Interviewer: How does an antibody grip a surface where greasy side chains sit among charged ones? That is the problem posed by our target, a helix-turn-helix domain-containing protein from Lactobacillaceae.

The target sequence: MTHLNDITTDTNVSTRSKGSHLTIDDRVKISVLKELEYSNRMIAQYIGVAHGTIDREIKRGMVTKMSKQSNNGKVYCYYKEYYDPYTAQERHEK

The starting antibody Fv: VH: QVQLQQWGAGLLKPSETLSLTCAVYGGSLSRYIYSWIRQPPGKGLEWIGEILGLRSTLYNPSLKSRVTMSVDTSKNQFSLKVSSVTAADTAVYFCARLDVKVGGMDVWGKGTTVTVSS VL: QSVLTQPPSASGTPGQRVSISCSGSSSILGNRLVWWYQQLPGTAPKLLIFNDDKRPSGVPDRFSGSKSGTSASLAISGLRSEDEADYYCAALGSSFFGWVFGTGTKVTVL

A model of the two together, with the target as the first chain:
Amino acid sequence: MTHLNDITTDTNVSTRSKGSHLTIDDRVKISVLKELEYSNRMIAQYIGVAHGTIDREIKRGMVTKMSKQSNNGKVYCYYKEYYDPYTAQERHEK
Amino acid sequence: QVQLQQWGAGLLKPSETLSLTCAVYGGSLSRYIYSWIRQPPGKGLEWIGEILGLRSTLYNPSLKSRVTMSVDTSKNQFSLKVSSVTAADTAVYFCARLDVKVGGMDVWGKGTTVTVSS
Amino acid sequence: QSVLTQPPSASGTPGQRVSISCSGSSSILGNRLVWWYQQLPGTAPKLLIFNDDKRPSGVPDRFSGSKSGTSASLAISGLRSEDEADYYCAALGSSFFGWVFGTGTKVTVL
Repeated sequence: MTHLNDITTDTNVSTRSKGSHLTIDDRVKISVLKELEYSNRMIAQYIGVAHGTIDREIKRGMVTKMSKQSNNGKVYCYYKEYYDPYTAQERHEK
Repeated sequence: QVQLQQWGAGLLKPSETLSLTCAVYGGSLSRYIYSWIRQPPGKGLEWIGEILGLRSTLYNPSLKSRVTMSVDTSKNQFSLKVSSVTAADTAVYFCARLDVKVGGMDVWGKGTTVTVSS
Repeated sequence: QSVLTQPPSASGTPGQRVSISCSGSSSILGNRLVWWYQQLPGTAPKLLIFNDDKRPSGVPDRFSGSKSGTSASLAISGLRSEDEADYYCAALGSSFFGWVFGTGTKVTVL
């Protein structure tokens, strides 16, 4: 069955099915696309949800990690923010 | 610059497993999306699936039950397997790279012709 | 049904402008970006237009893309014999379906 041409004529624009929420598999895909520097708009198209859903999801899963770097015997600290799919899943389920 | 070199078995019998490999030269597997696309003789392009940054896959749902993609990071290669082939799987198979800067398939392999005997 | 429909063929004489339409449902083209690929005979496709109307480096400016609503268009101005090829639009499909290619248009230079 050739599905791309036969089944992509559905009526849903922003979500996969009525009432559907992001799964952990979706969140892993979001995290990879963020690491690859895709825009939230493009991520939304990949996942098949509204742009605002991705905006809220990124905010939900944002974590800050302190990193240490040694240079010439001096230790420097800096912060990185990144989307963590497992944290996002946990926060959504609470 | 980046080049994709692909190979695999070109003649199969029905029910066999199609296996193709694509090697990436001059580029990273982890920093891009890599995909497989096929084109039956005289027909249009059909997307098969892609691997996102070594960690996730997305498959064409019509093929999902028969398709597996995998990566060999030590050789900088990714592969396609399609099980239980029929004559409908006869096509030229392309590997491709997607770059975020253009969002689409900006580098393509030259294609591998696969024929499934009837 | 095909989601991205293109005319099967288009033709023109050298120097003319040829336009190729790509039509889809609101679920695939309504608020989504379109890509165009050129496939010369016997070769792999080549990215021609991305993000509706952008050209990659090395693509001549006689190729242009546009999109309005659920319809996209590729135009080739100053048609040349080397433009004889198959042209495909593409977009990300609705949820879970990945990339969708249009039905393809064969451009013939008369």

Designer: It must cover nonpolar groups without stranding charges away from water. Every structure and outcome here is computed, and none is measured. Numbering is sequential along each chain, and binder residues are marked VH or VL.

Interviewer: The first step pairs VH R55G with VL S95D. VH Arg55 rests on target Val32 and salt-bridges Glu35, while VL Ser95 hydrogen-bonds to target Arg16's backbone. Hypothetically, is binding worse or better?

Designer: Worse, by prediction, with no reliable pose. Losing the arginine's contacts is a plausible cause.

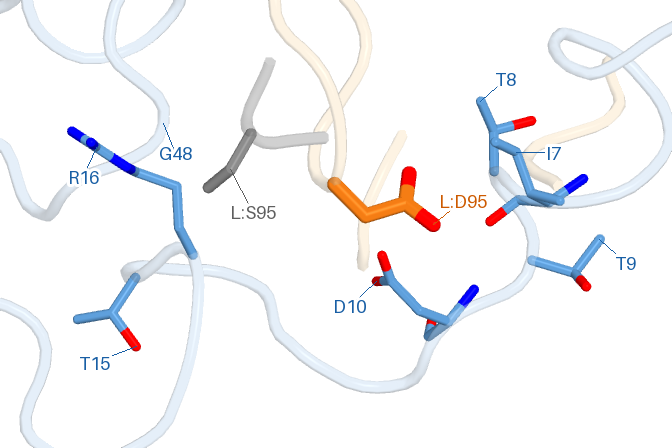
VL S95D overlaid on the earlier pose, with the old side chain gray, the new orange, and target residues including Asp10 and Arg16 blue. The close-ups each come from a single predicted structure, whose polar contacts are dashed; the discussion ignores those that don't recur across predictions.

Interviewer: VH Thr57 grazes target Lys29, and VL Phe96 grazes target Asp26. Should I expect VH T57W with VL F96D to boost binding?

Designer: No, expect little change. The pose shifts and VL Leu33 gains a backbone hydrogen bond with target Gln45. Neither new side chain engages the target much, which may explain the tolerance.

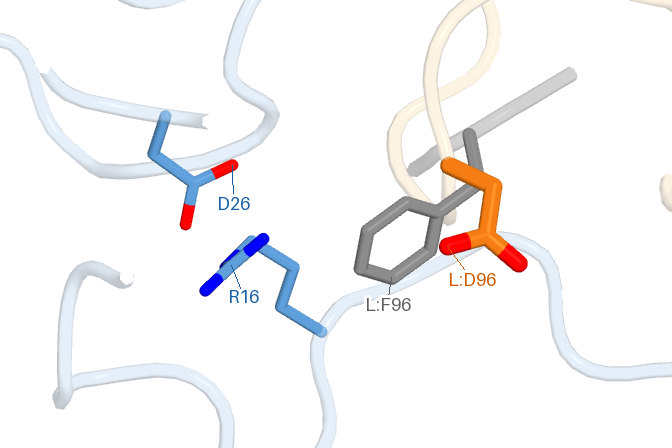
VL F96D with target Arg16 and Asp26.

Interviewer: VH Ser56 and VH Gly103 brush target Lys29 and Met42 respectively. Is VH S56R with VH G103R favourable or unfavourable?

Designer: Strongly unfavourable in the prediction, and the pose is uncertain. Two long, positive side chains may crowd the interface.

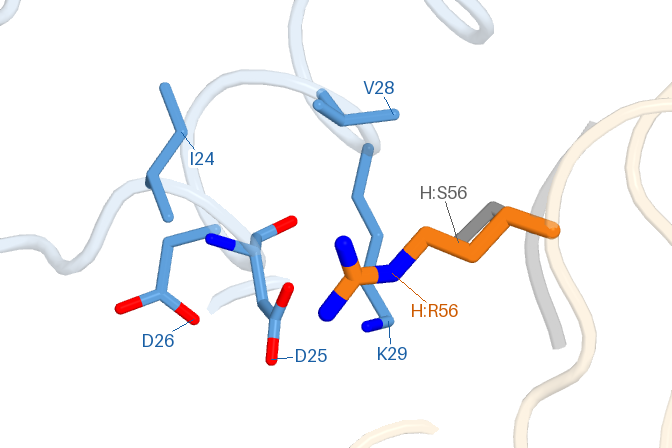
VH S56R overlaid near target Asp26 and Lys29.

Interviewer: VH Gly53 skims target Val32 and Leu36, and VL Trp99 skims target Tyr46. Does VH G53A with VL W99Y weaken the interaction?

Designer: Yes, predicted binding weakens greatly. No dependable pose shows why, though both original residues might support loop shape.

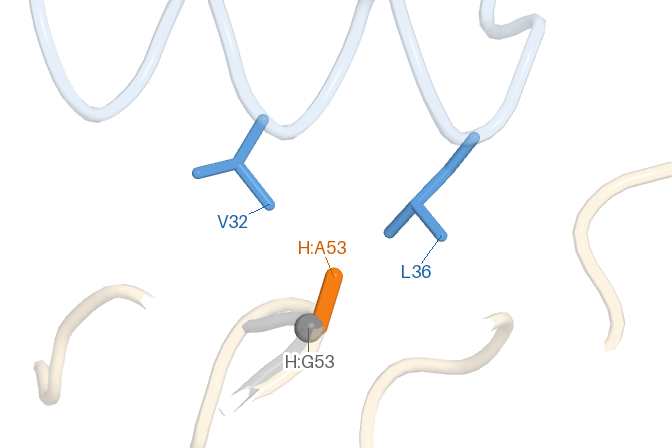
VH G53A overlaid near target Val32 and Leu36.

Interviewer: Now VH R55G, removing the side chain that meets target Val32 and Glu35, accompanies VL F97M, at a position without steady contact. Keep or drop?

Designer: Drop it; predicted binding suffers badly, and the pose is unresolved. Both variants lacking VH Arg55 decline, suggesting that it matters, though neither isolates it.

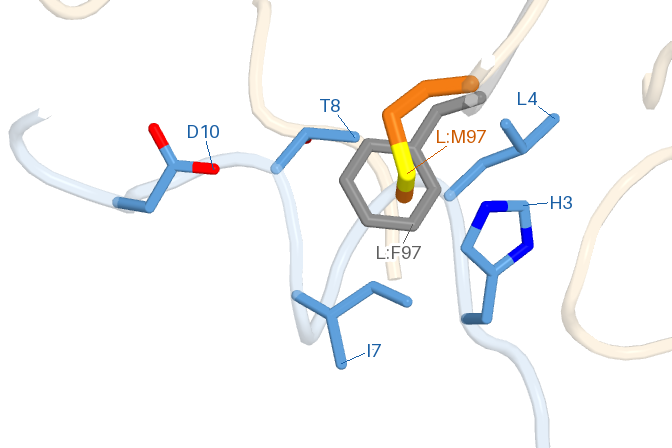
VL F97M overlaid near target Leu4 and Ile7.

Interviewer: VH Glu50 touches and hydrogen-bonds to target Tyr46, while VL Ser27 has no stable partner. Would VH E50Y with VL S27L make binding worse or better?

Designer: Far worse, as modelled. No clear pose emerges, but a bulky ring may not fit beside target Tyr46.

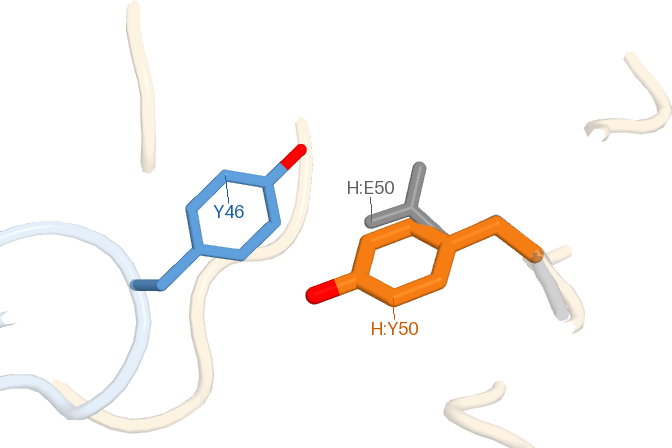
VH E50Y overlaid near target Tyr46.

Interviewer: VL Arg32 lies against target Gln45 and hydrogen-bonds to its backbone, whereas VL Phe97 has no lasting contact. Should I expect a boost from VL R32S with VL F97Q?

Designer: No, expect a decline. The placement is uncertain, but serine is probably too short to replace the arginine's contacts.

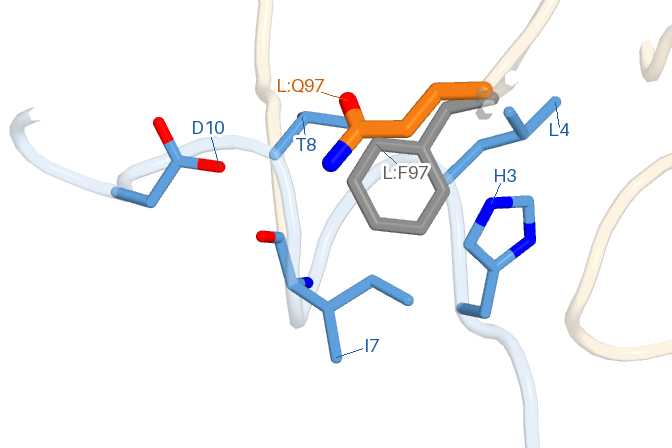
VL F97Q overlaid near target Leu4 and Ile7.

Interviewer: Take VL F97L with VL W99F. Between them, the old residues offer only the tryptophan's light touch on target Tyr46. Favourable or unfavourable?

Designer: Very unfavourable, by prediction, without a trustworthy pose. Those sparse contacts don't explain so large a loss.

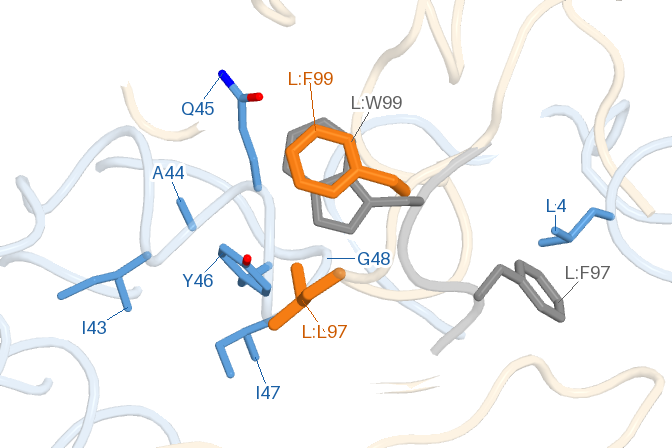
VL F97L and VL W99F overlaid near target Leu4 and Tyr46.

Interviewer: VH Ser56 brushes target Lys29, and VL Leu33 brushes target Met42 and Gln45. Does VH S56D with VL L33K weaken the interaction?

Designer: Yes, it is predicted to, and no pose is convincing. The new charges may shed water without finding good partners.

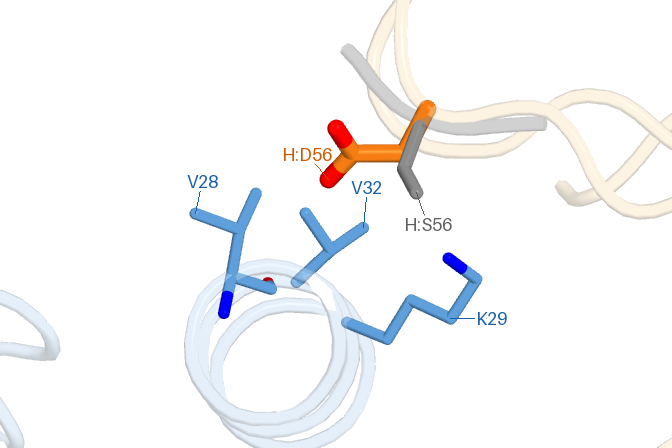
VH S56D overlaid near target Val28, Lys29 and Val32.

Interviewer: VH Arg31 salt-bridges target Glu37, and VH Ile33 sits against target Leu36 and Tyr38. Would you keep VH R31H with VH I33V?

Designer: Drop it; computed binding falls sharply. The geometry is uncertain, but mostly neutral histidine could forfeit the salt bridge, and smaller valine could loosen the packing.

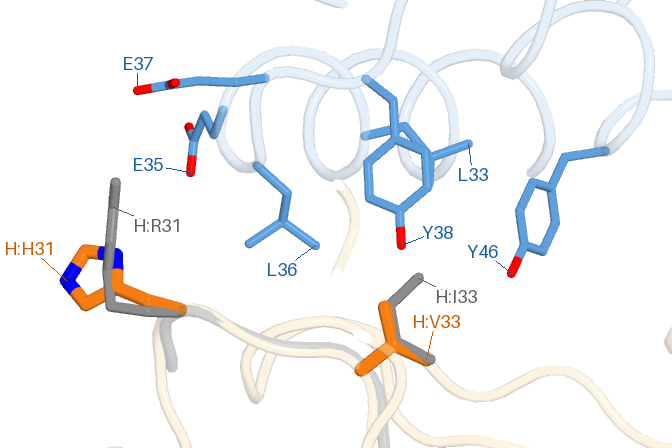
VH I33V and VH R31H overlaid near target Leu36, Glu37 and Tyr38.

Interviewer: VH Val100 leans on target Tyr38, and VL Arg32 holds target Gln45. Would VH V100I with VL R32T be worse or better?

Designer: Far worse in the prediction, with no settled pose, so the start remains the running best. Losing VL Arg32 is again a suspect, though isoleucine's extra bulk could contribute.

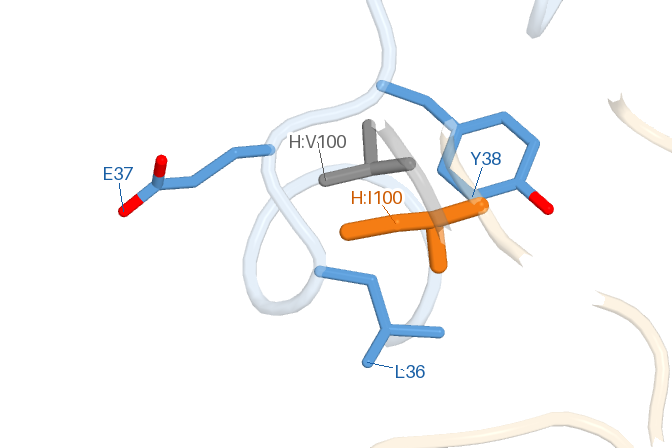
VH V100I with target Leu36, Glu37 and Tyr38.

Interviewer: VH Leu58 rests on target Tyr46, while VH Leu98 just reaches target Tyr38 and Tyr46. Should I expect VH L58D with VH L98G to boost binding?

Designer: Yes, a large boost is predicted, and this becomes the running best. VH Asp58 salt-bridges target Lys29. The pose shifts: VH Ile33 meets target Tyr46, VH Glu50 loses its hydrogen bond to that tyrosine, and VL Leu33 gains packing and a backbone hydrogen bond with target Gln45. The charge pair may help, as may room freed by glycine, but their shares can't be separated.

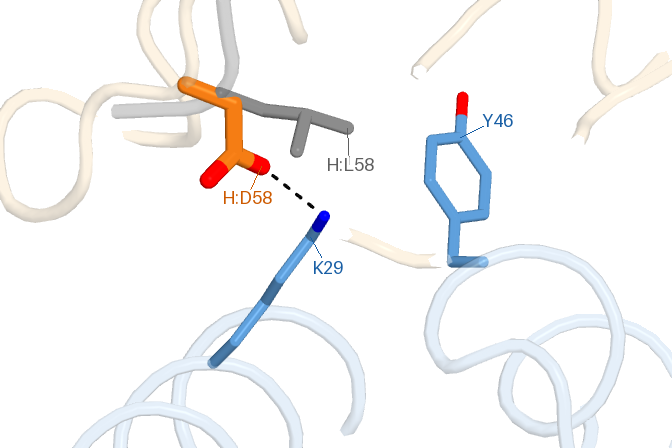
VH L58D with target Lys29 and Tyr46.

Interviewer: In that design, VH Ser56 grazes target Lys29 and Val32, and VH Val100 still contacts target Tyr38. Is VH S56V with VH V100P favourable or unfavourable?

Designer: Favourable, by prediction, so both mutations join the running best. With another shift in pose, VH Val56 settles against target Val32, and VH Pro100 against target Glu37 and Tyr38. Valine probably suits its nonpolar neighbour better than the charged residues tried earlier, and proline may stiffen its loop.

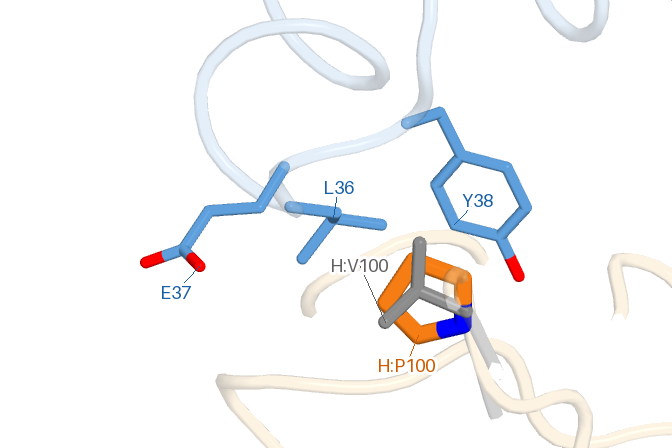
VH V100P with target Leu36, Glu37 and Tyr38.

Interviewer: VL Leu33 now lies against target Arg41 and Gln45, with a backbone hydrogen bond to the latter. VL Phe96 skims target Thr15. Does VL L33F with VL F96D weaken the interaction?

Designer: No, predicted binding is essentially unaffected, and the running best stands. VL Phe33 adds target Met42 and VL Asp96 has no steady partner. Contacts appear at target Ser14 and Thr15, but VH Gly103 loses a backbone hydrogen bond with target Tyr46. Gains and losses may cancel.

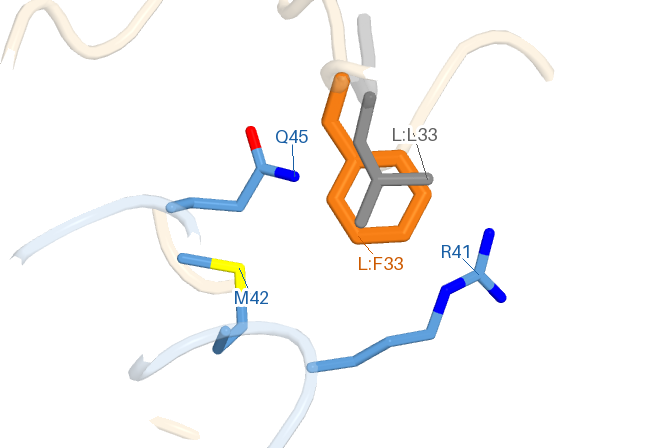
VL L33F with target Arg41, Met42 and Gln45.

Interviewer: Starting from those same leucine and phenylalanine contacts, would you keep or drop VL L33K with VL F96D?

Designer: Either way; predicted binding hardly moves, so the running best stays. VL Lys33 retains both interactions with target Gln45, and VL Leu92 gains target Met42. The VH Gly103 bond is lost again, as is VL Arg32's packing. VL position 33 may be tolerant because its hydrogen bond doesn't need a particular side chain.

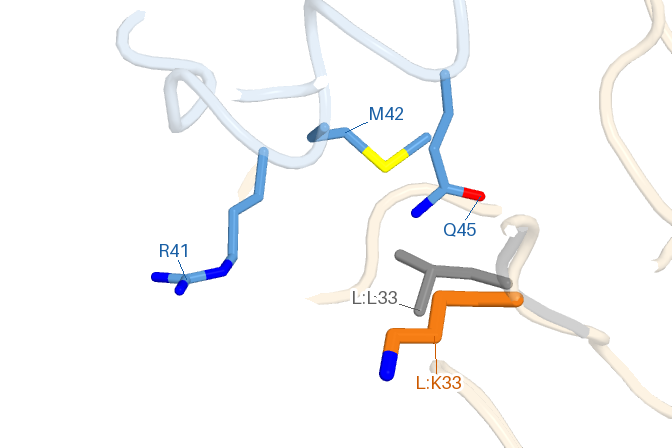
VL L33K with target Arg41, Met42 and Gln45.

Interviewer: VH Gly53 lightly touches target Leu36, as VL Phe96 does target Thr15. Would VH G53E with VL F96Y make binding worse or better?

Designer: Far worse, as modelled. VH Glu53 presses on target Val32 and Leu36, close to negatively charged Glu35. The pose shifts and VH Arg55 leaves target Val32, while VL Tyr96 only grazes target Arg16 and Thr23. Repulsion may contribute, but the alanine variant also fared badly, so crowding or a backbone need for glycine fits both better.

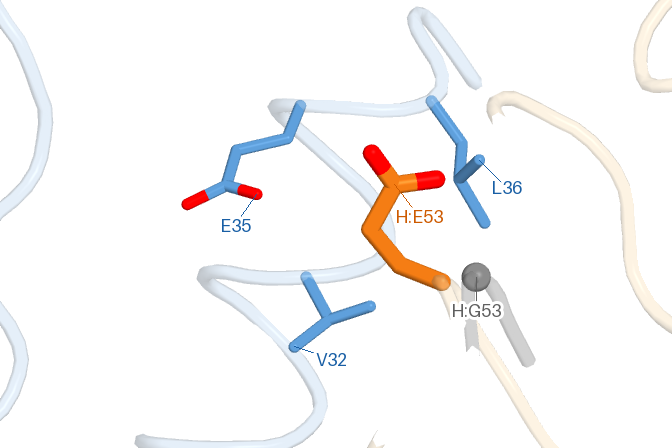
VH G53E with target Val32, Glu35 and Leu36.

Interviewer: Which design is best overall?

Designer: The one carrying VH S56V, L58D, L98G and V100P. It is predicted to bind far better than the start, with moderate confidence in its interface.

Its sequence: VH: QVQLQQWGAGLLKPSETLSLTCAVYGGSLSRYIYSWIRQPPGKGLEWIGEILGLRVTDYNPSLKSRVTMSVDTSKNQFSLKVSSVTAADTAVYFCARGDPKVGGMDVWGKGTTVTVSS VL: QSVLTQPPSASGTPGQRVSISCSGSSSILGNRLVWWYQQLPGTAPKLLIFNDDKRPSGVPDRFSGSKSGTSASLAISGLRSEDEADYYCAALGSSFFGWVFGTGTKVTVL

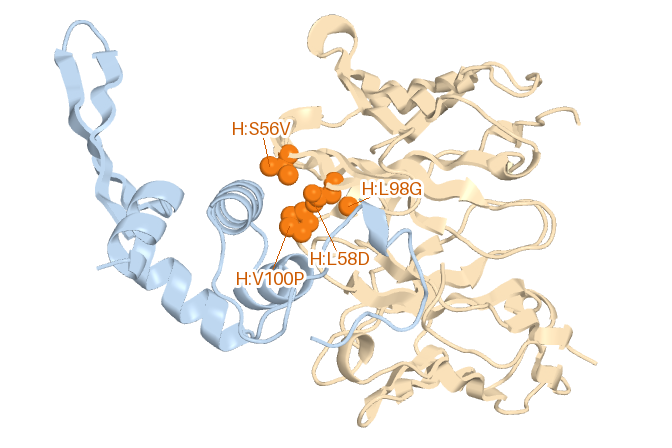
The final complex, with the target pale blue, the binder pale orange, and side chains that differ from the start as orange spheres.

Interviewer: What does this target want from a binder?

Designer: The predictions favour nonpolar packing on its helices, flanked by complementary charges. Negative VH Asp58 pairs with target Lys29, and positive VH Arg55 with target Glu35. Nonpolar VH Ile33, Leu52, Val56 and Pro100 together cover target Val32, Leu33, Leu36, Tyr38 and Tyr46. VL Trp35 and Leu92 extend that cover to target Met42 and Gln45, while VL Arg32 reaches the backbone of that glutamine.

They also favour glycine at VH 53, 98 and 103, and keeping VH Glu50 and VL Trp99. They argue against charge at VH 56 and against shortening VH Arg55 or VL Arg32, whereas VL 33 and 96 look more forgiving. Because the mutations came in pairs, each single-position preference remains an inference.